Biochemist: The target is a putative quinol monooxygenase from Kiloniellaceae, possibly just one domain of it: MLWISAGIEVQDHAEIERARTELEKLVAATQHEPDCFKFEILQNIEKPQCFTLWECWADADALKAHFETTHTKAYLALGLTEVNYIERLESCAGGAMEQAA

The starting minibinder is: GEEEEEELLLYKLRVKTKSGTEITASIPAYPGDKDKKETRRRNLRNLQAFFDYFDADYLEIRDPDGGVVRITKEEFEDLFEKSRKAEEEALQ

Co-folded model of the target and the binder:
């Protein structure tokens, strides 16, 4: 399983409410992707132009397929946000922990 | 004028997905940081995440000093590996 923590930032502060709405649409559509285990978007309380994406995918191929979807491409084409950071994460209880039992 | 602060703070990236969608990103650049090694490793790690997250073959990078470079995934991985080996040697 591949976990992602990513930060995105709305470029034009007048578009923050629109971006929130479009991001909610992206979240809803992404739930239907078969290999998406988690896709949430959280707004920074102190910096409302900043959002955190919290994601979990079956593997890196699932994430690549996500970028091929119509709903992802449609959001990106709006040009509302830029990516500030991406962290690719794995569970601390990965395969090594199974052997400890 | 206040625009100079914005240029000094961010690397601007252009990323192209496999489907041809273009994405822009801005990552922190810490110009004037005398600890260049730590800042470069942080920026290199961020760039690796961008390559892998978007499945990009290359990135276009506009650095704060005005340069525009294109770096392929292979070129980036070579730079990242060289940086890691140099740190490993220094900790010997």
């Amino acid at each position: 399983m591949l976990w992602i923590s990513a930060g995105i930032e709305v470029q034009d502060h007048a578009e923050i409410e629109r971006a929130r709405t479009e991001l909610e649409k992206l979240v809803a559509a992404t739930q239907h992707e078969p290999d998406c285990f988690k896709f949430e978007i959280l707004q920074n309380i102190e910096k409302p132009q900043c959002f955190t994406l919290w994601e979990c995918w079956a593997d890196a191929d699932a994430l690549k397929a996500h970028f091929e979807t119509t709903h992802t491409k449609a959001y990106l084409a709006l040009g509302l946000t830029e990516v500030n950071y991406i962290e690719r994460l794995e569970s601390c209880a990965g395969g090594a922990m199974e052997q400890a039992a | 004028g206040e625009e100079e602060e914005e240029e000094l703070l961010l690397y601007k990236l252009r990323v192209k997905t496999k489907s041809g969608t273009e994405i822009t990103a801005s990552i922190p650049a810490y110009p004037g940081d005398k600890d260049k090694k730590e800042t470069r490793r942080r920026n290199l790690r961020n760039l690796q995440a961008f390559f892998d997250y978007f499945d990009a073959d290359y990135l276009e990078i506009r650095d704060p000093d005005g340069g525009v470079v294109r770096i392929t995934k292979e070129e980036f991985e070579d730079l990242f590996e060289k940086s890691r080996k140099a740190e490993e040697e220094a900790l010997q």

Structural biologist: All the structures and binding outcomes here are computed, not measured.

Biochemist: The first round changes the binder's A to V at position 25. Does binding rise, fall or hold?

Structural biologist: It is predicted to fall. A25, on the binder's second strand, rests against target V83. With valine there is no reliable pose, perhaps because a branched side chain needs too much room.

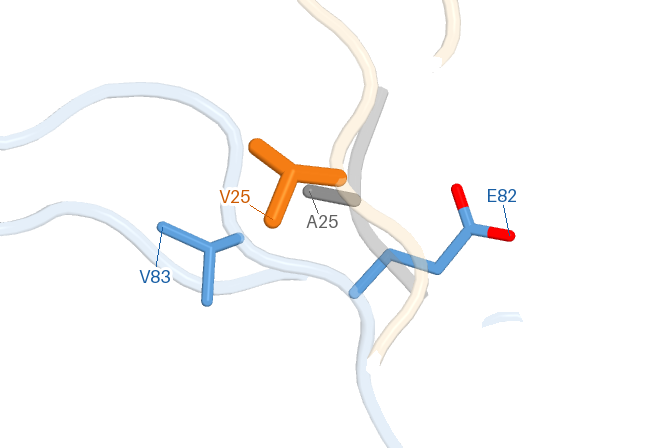
A to V at position 25 near target E82 and V83, with the old side chain gray, the new one orange and target residues blue. In every panel, a dashed line is a polar contact in that particular model; some don't hold up in repeat predictions, and the text doesn't count them.

Biochemist: Does D to E at position 52 undermine the baseline?

Structural biologist: No, it builds on it in the predictions and becomes the new baseline. This helix residue still lies against target R88 but loses its salt bridge to it, so the contacts don't explain the gain. Glutamate's greater liking for helices may contribute.

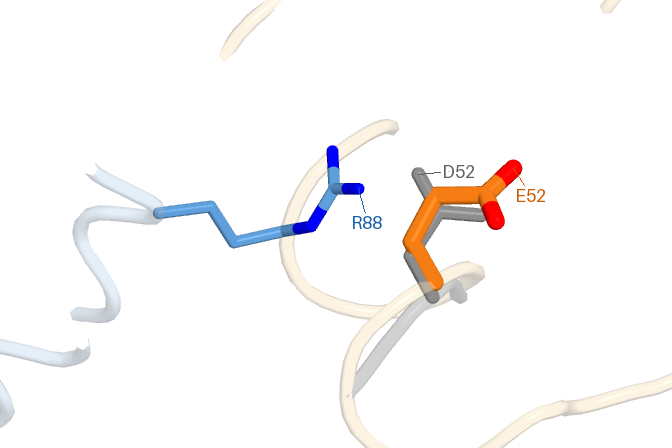
D to E at position 52, with target R88.

Biochemist: Y to I at position 53: better binder, worse or equivalent?

Structural biologist: Worse, as modelled. From the binder's helix, Y53 reaches target I4, L63, F67 and I86 and hydrogen-bonds to target E55. Isoleucine keeps L63 and I86 and adds R88, but apparently cannot replace the ring's reach or its hydroxyl.

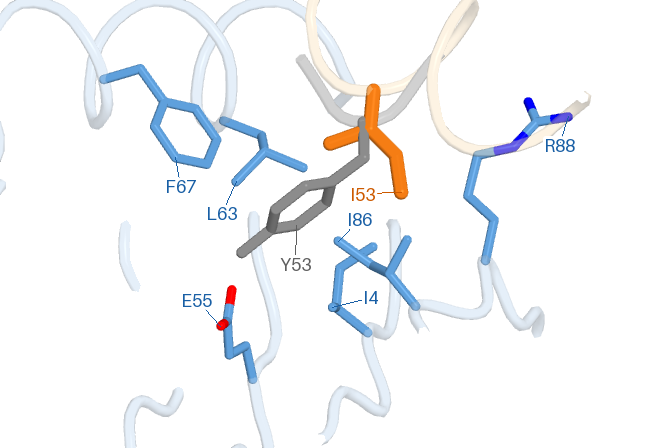
Y to I at position 53, with target I4, E55, L63, F67, I86 and R88.

Biochemist: How do K to R at position 12 and F to E at position 50 together affect binding?

Structural biologist: Predicted binding drops sharply, with no dependable pose. In the baseline, K12 on the first strand pairs with target E82, and helix residue F50 covers target V83 and I86. Putting a charge on that greasy patch is the likelier problem, but neither change is tested alone.

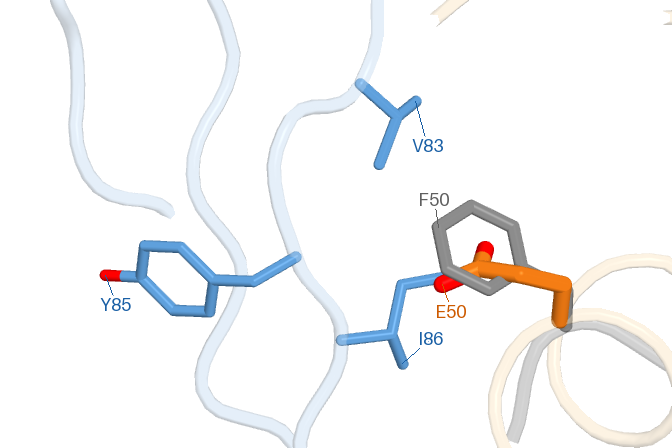
F to E at position 50, overlaid on the earlier pose, with target V83, Y85 and I86.

Biochemist: Do T to F at position 24 and E to N at position 52 set the baseline back?

Structural biologist: Yes, the model ranks the pair lower. On the second strand, phenylalanine keeps T24's backbone hydrogen bond to target V83 but loses its hydrogen bond to target E82. Asparagine still touches target R88, without a complementary charge. Either could be responsible.

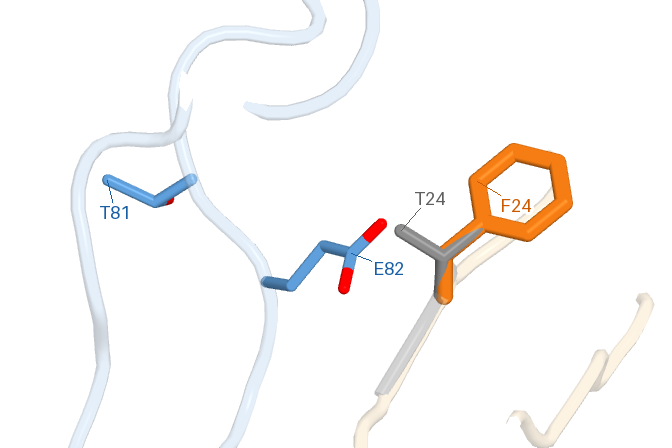
T to F at position 24, with target T81 and E82.

Biochemist: How would you rate E to K at position 52 with Y to R at position 53?

Structural biologist: A far worse binder by prediction, with no convincing pose. Lysine brings a positive charge toward target R88, while arginine replaces a ring in largely hydrophobic surroundings. Both plausibly hurt.

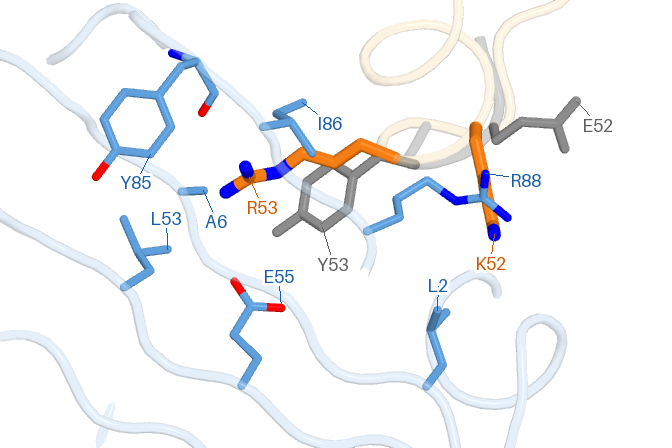
E to K at position 52 and Y to R at position 53, overlaid on the earlier pose, with target residues including E55, I86 and R88.

Biochemist: Which way does binding go with T to K at position 24 and F to M at position 54?

Structural biologist: Down, in the model. Lysine stays beside target E82 but forms no salt bridge and loses threonine's hydrogen bond to it. Helix residue F54 touches target F67 and I86, whereas methionine keeps only F67. Binder Y53 also loses target E55, and a new salt bridge from binder E52 to target R88 doesn't rescue the pair.

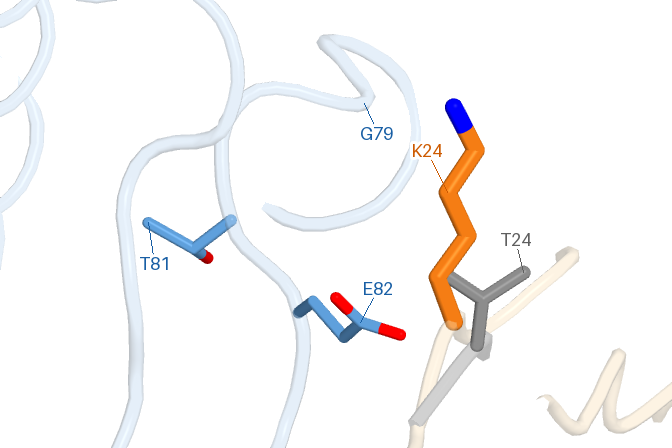
T to K at position 24, with target G79, T81 and E82.

Biochemist: Does E to K at position 52 alone undercut the baseline?

Structural biologist: Yes, severely, according to the prediction. The binder shifts, lysine meets target I86 instead of R88, and binder S26 loses its hydrogen bond to target E82. Repulsion from R88 is a reasonable inference.

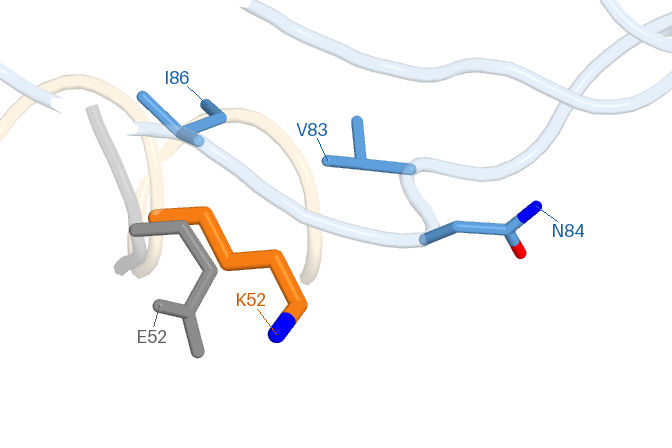
E to K at position 52, with the old binder overlaid on the new pose, near target V83, N84 and I86.

Biochemist: What is your verdict on A to T at position 49?

Structural biologist: A much poorer predicted binder. This helix position still touches target I86, but binder Y53 loses target E55 and binder T21 loses target L76, although binder I23 gains target F67. The branched threonine may nudge the helix out of place.

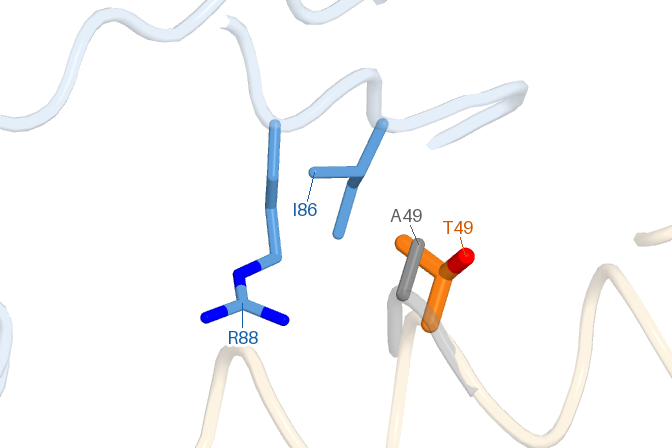
A to T at position 49, with target I86 and R88.

Biochemist: What happens with S to P at position 26 and D to E at position 55?

Structural biologist: Expected binding falls steeply, and no pose is trustworthy. Strand residue S26 hydrogen-bonds to target E82 and, backbone to backbone, to target V83. Loop residue D55 forms a salt bridge with target K64. Proline lacks both a hydroxyl and a backbone NH, so I suspect it, though it isn't isolated.

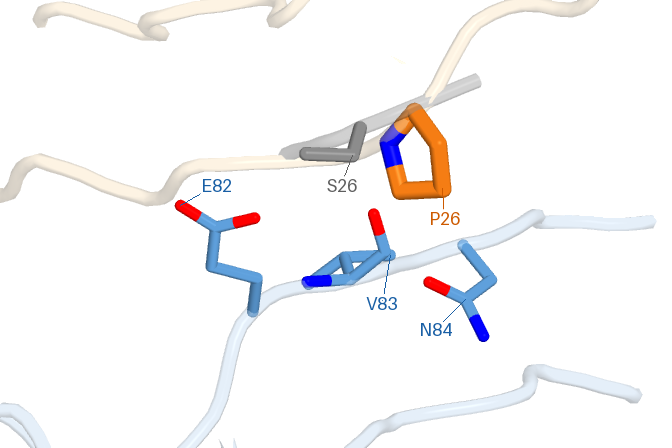
S to P at position 26, overlaid on the earlier pose, with target E82, V83 and N84.

Biochemist: Do I to F at position 23 and P to L at position 28 weaken the baseline?

Structural biologist: Yes, they are predicted to. Both sit on the second strand. Phenylalanine keeps isoleucine's contact with target L76, and leucine, like proline, only grazes target N84. However, binder T24 and A25 lose target V83, and T21 loses L76. Added bulk may displace the strand, despite some new helix contacts.

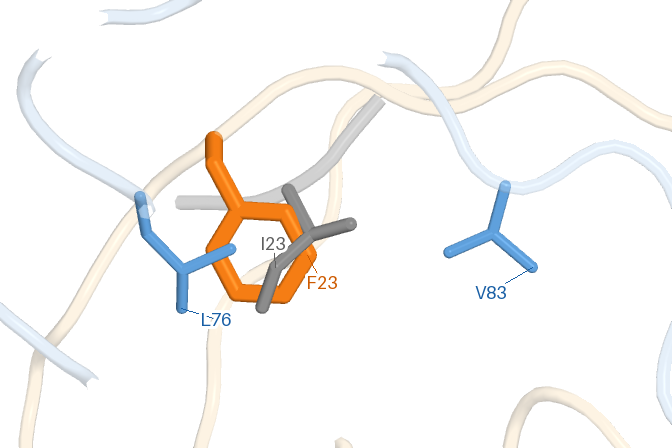
I to F at position 23, with target L76 and V83.

Biochemist: How does Y to I at position 53 fare alongside D to E at position 55?

Structural biologist: Far worse in the model. Isoleucine again gives up target I4, E55 and F67, and binder A49 loses target I86. The new glutamate keeps the salt bridge to target K64. Since isoleucine alone costs less, the longer acid may add a penalty, though its own contacts don't show why.

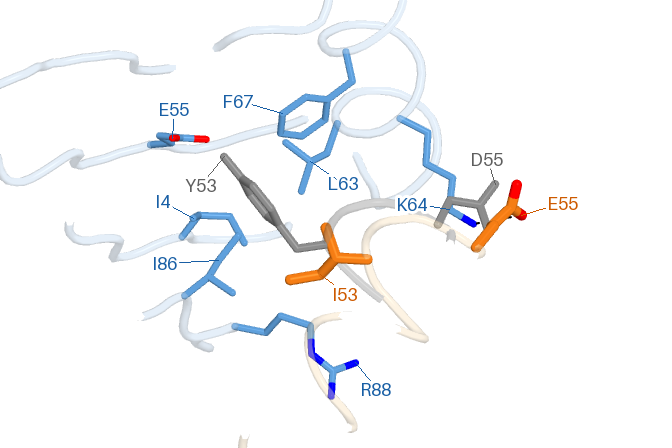
Y to I at position 53 and D to E at position 55, with target residues including I4, E55, K64 and F67.

Biochemist: Does I to D at position 27 raise binding, lower it or leave it alone?

Structural biologist: It greatly lowers predicted binding, leaving no credible pose. I27 only brushes target N84, so contacts explain little. Aspartate is a poor strand former and may disturb the binder's own fold.

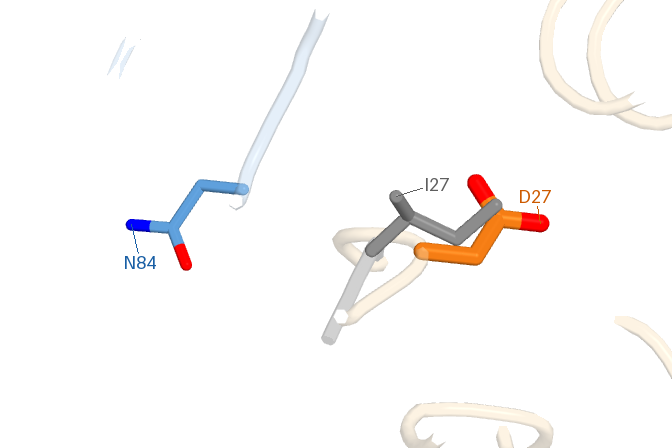
I to D at position 27, with target N84.

Biochemist: Does A to Y at position 29 cost the baseline anything?

Structural biologist: No, it roughly keeps pace in the predictions, and the baseline stays. Neither residue at this strand position makes lasting contact with the target.

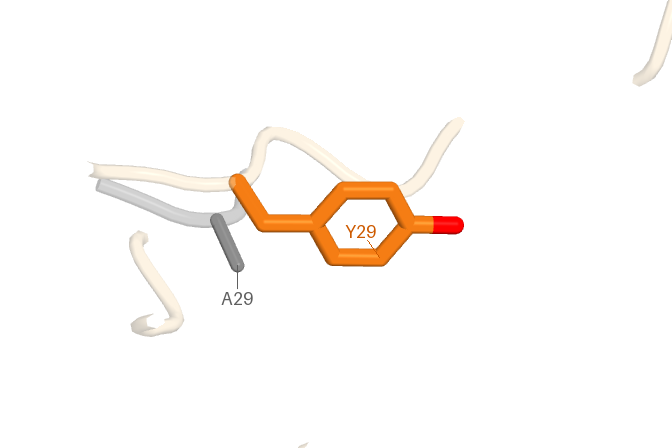
A to Y at position 29, with no target residue near enough to draw.

Biochemist: How do you judge S to A at position 19 with T to S at position 21?

Structural biologist: A better predicted binder, and both changes carry forward. In the loop, alanine trades serine's hydrogen bond to target E68 for simple packing against it. On the strand, the smaller S21 keeps threonine's contact with target L76, and binder A49 picks up target R88. The fit may be easier, but neither change can take sole credit.

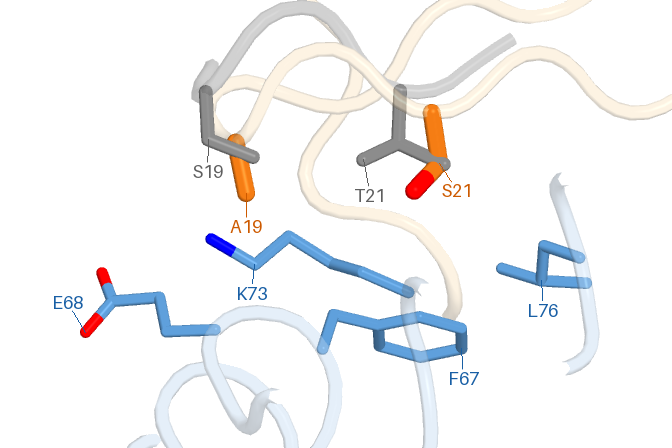
S to A at position 19 and T to S at position 21, with target F67, E68, K73 and L76.

Biochemist: What does T to D at position 24 do to binding?

Structural biologist: The model shows a large decrease. The pose moves, and aspartate leaves target E82 and V83, ending up loosely near target K64 and E68. Phenylalanine and lysine both preserve the backbone bond here, so repulsion from E82 is a plausible cause.

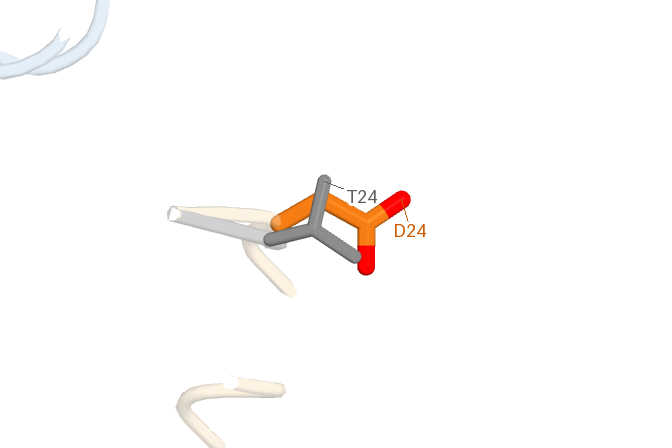
T to D at position 24, with the old binder overlaid on the new pose and no target residue near enough to draw.

Biochemist: Do I to V at position 23 and A to G at position 25 erode the baseline?

Structural biologist: No, they are predicted to improve on it, and both are kept. Valine holds target L76, while glycine only skims target E82 and V83, giving up alanine's packing. Binder T24 loses its hydrogen bond to E82 and A49 loses target R88, so contacts don't explain the gain. Smaller residues may let the strand settle, consistent with valine's poor showing at 25.

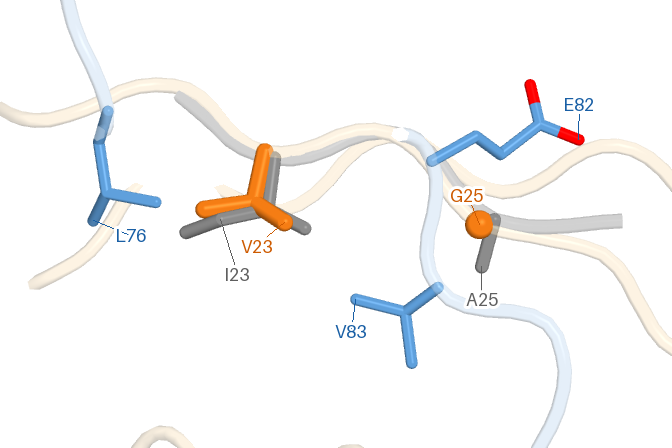
I to V at position 23 and A to G at position 25, with target L76, E82 and V83.

Biochemist: Which design is best overall?

Structural biologist: This last one, with A19, S21, V23, G25 and E52. It has a confidently modelled interface and is predicted to bind far better than the start: GEEEEEELLLYKLRVKTKAGSEVTGSIPAYPGDKDKKETRRRNLRNLQAFFEYFDADYLEIRDPDGGVVRITKEEFEDLFEKSRKAEEEALQ

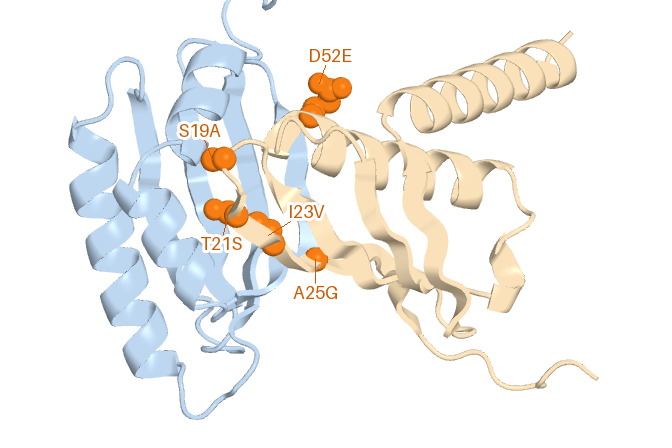
The final complex, with the target pale blue, the binder pale orange and side chains that differ from the start as orange spheres.

Biochemist: So what does this target want from a binder?

Structural biologist: The predictions favor a strand and a helix working together. Binder T24 and S26 make backbone hydrogen bonds with target V83, while S26 and K12 engage target E82. Modest side chains suit binder positions 19, 21, 23 and 25, along target E68, L76 and V83, though those gains come in pairs.

On the helix, they favor a small A49 and aromatic F50, Y53 and F54 over the target's hydrophobic patch around F67, V83 and I86, with the tyrosine hydroxyl reaching target E55. Acidic binder residues face the target's positive charges: E52 at R88 and D55 at K64.

They disfavor branching at binder positions 25 and 49, aspartate at 24 or 27, lysine at 52 and isoleucine at 53. Proline at 26, extra bulk at 23 and charges replacing the aromatics also look risky, although each appears only alongside another change.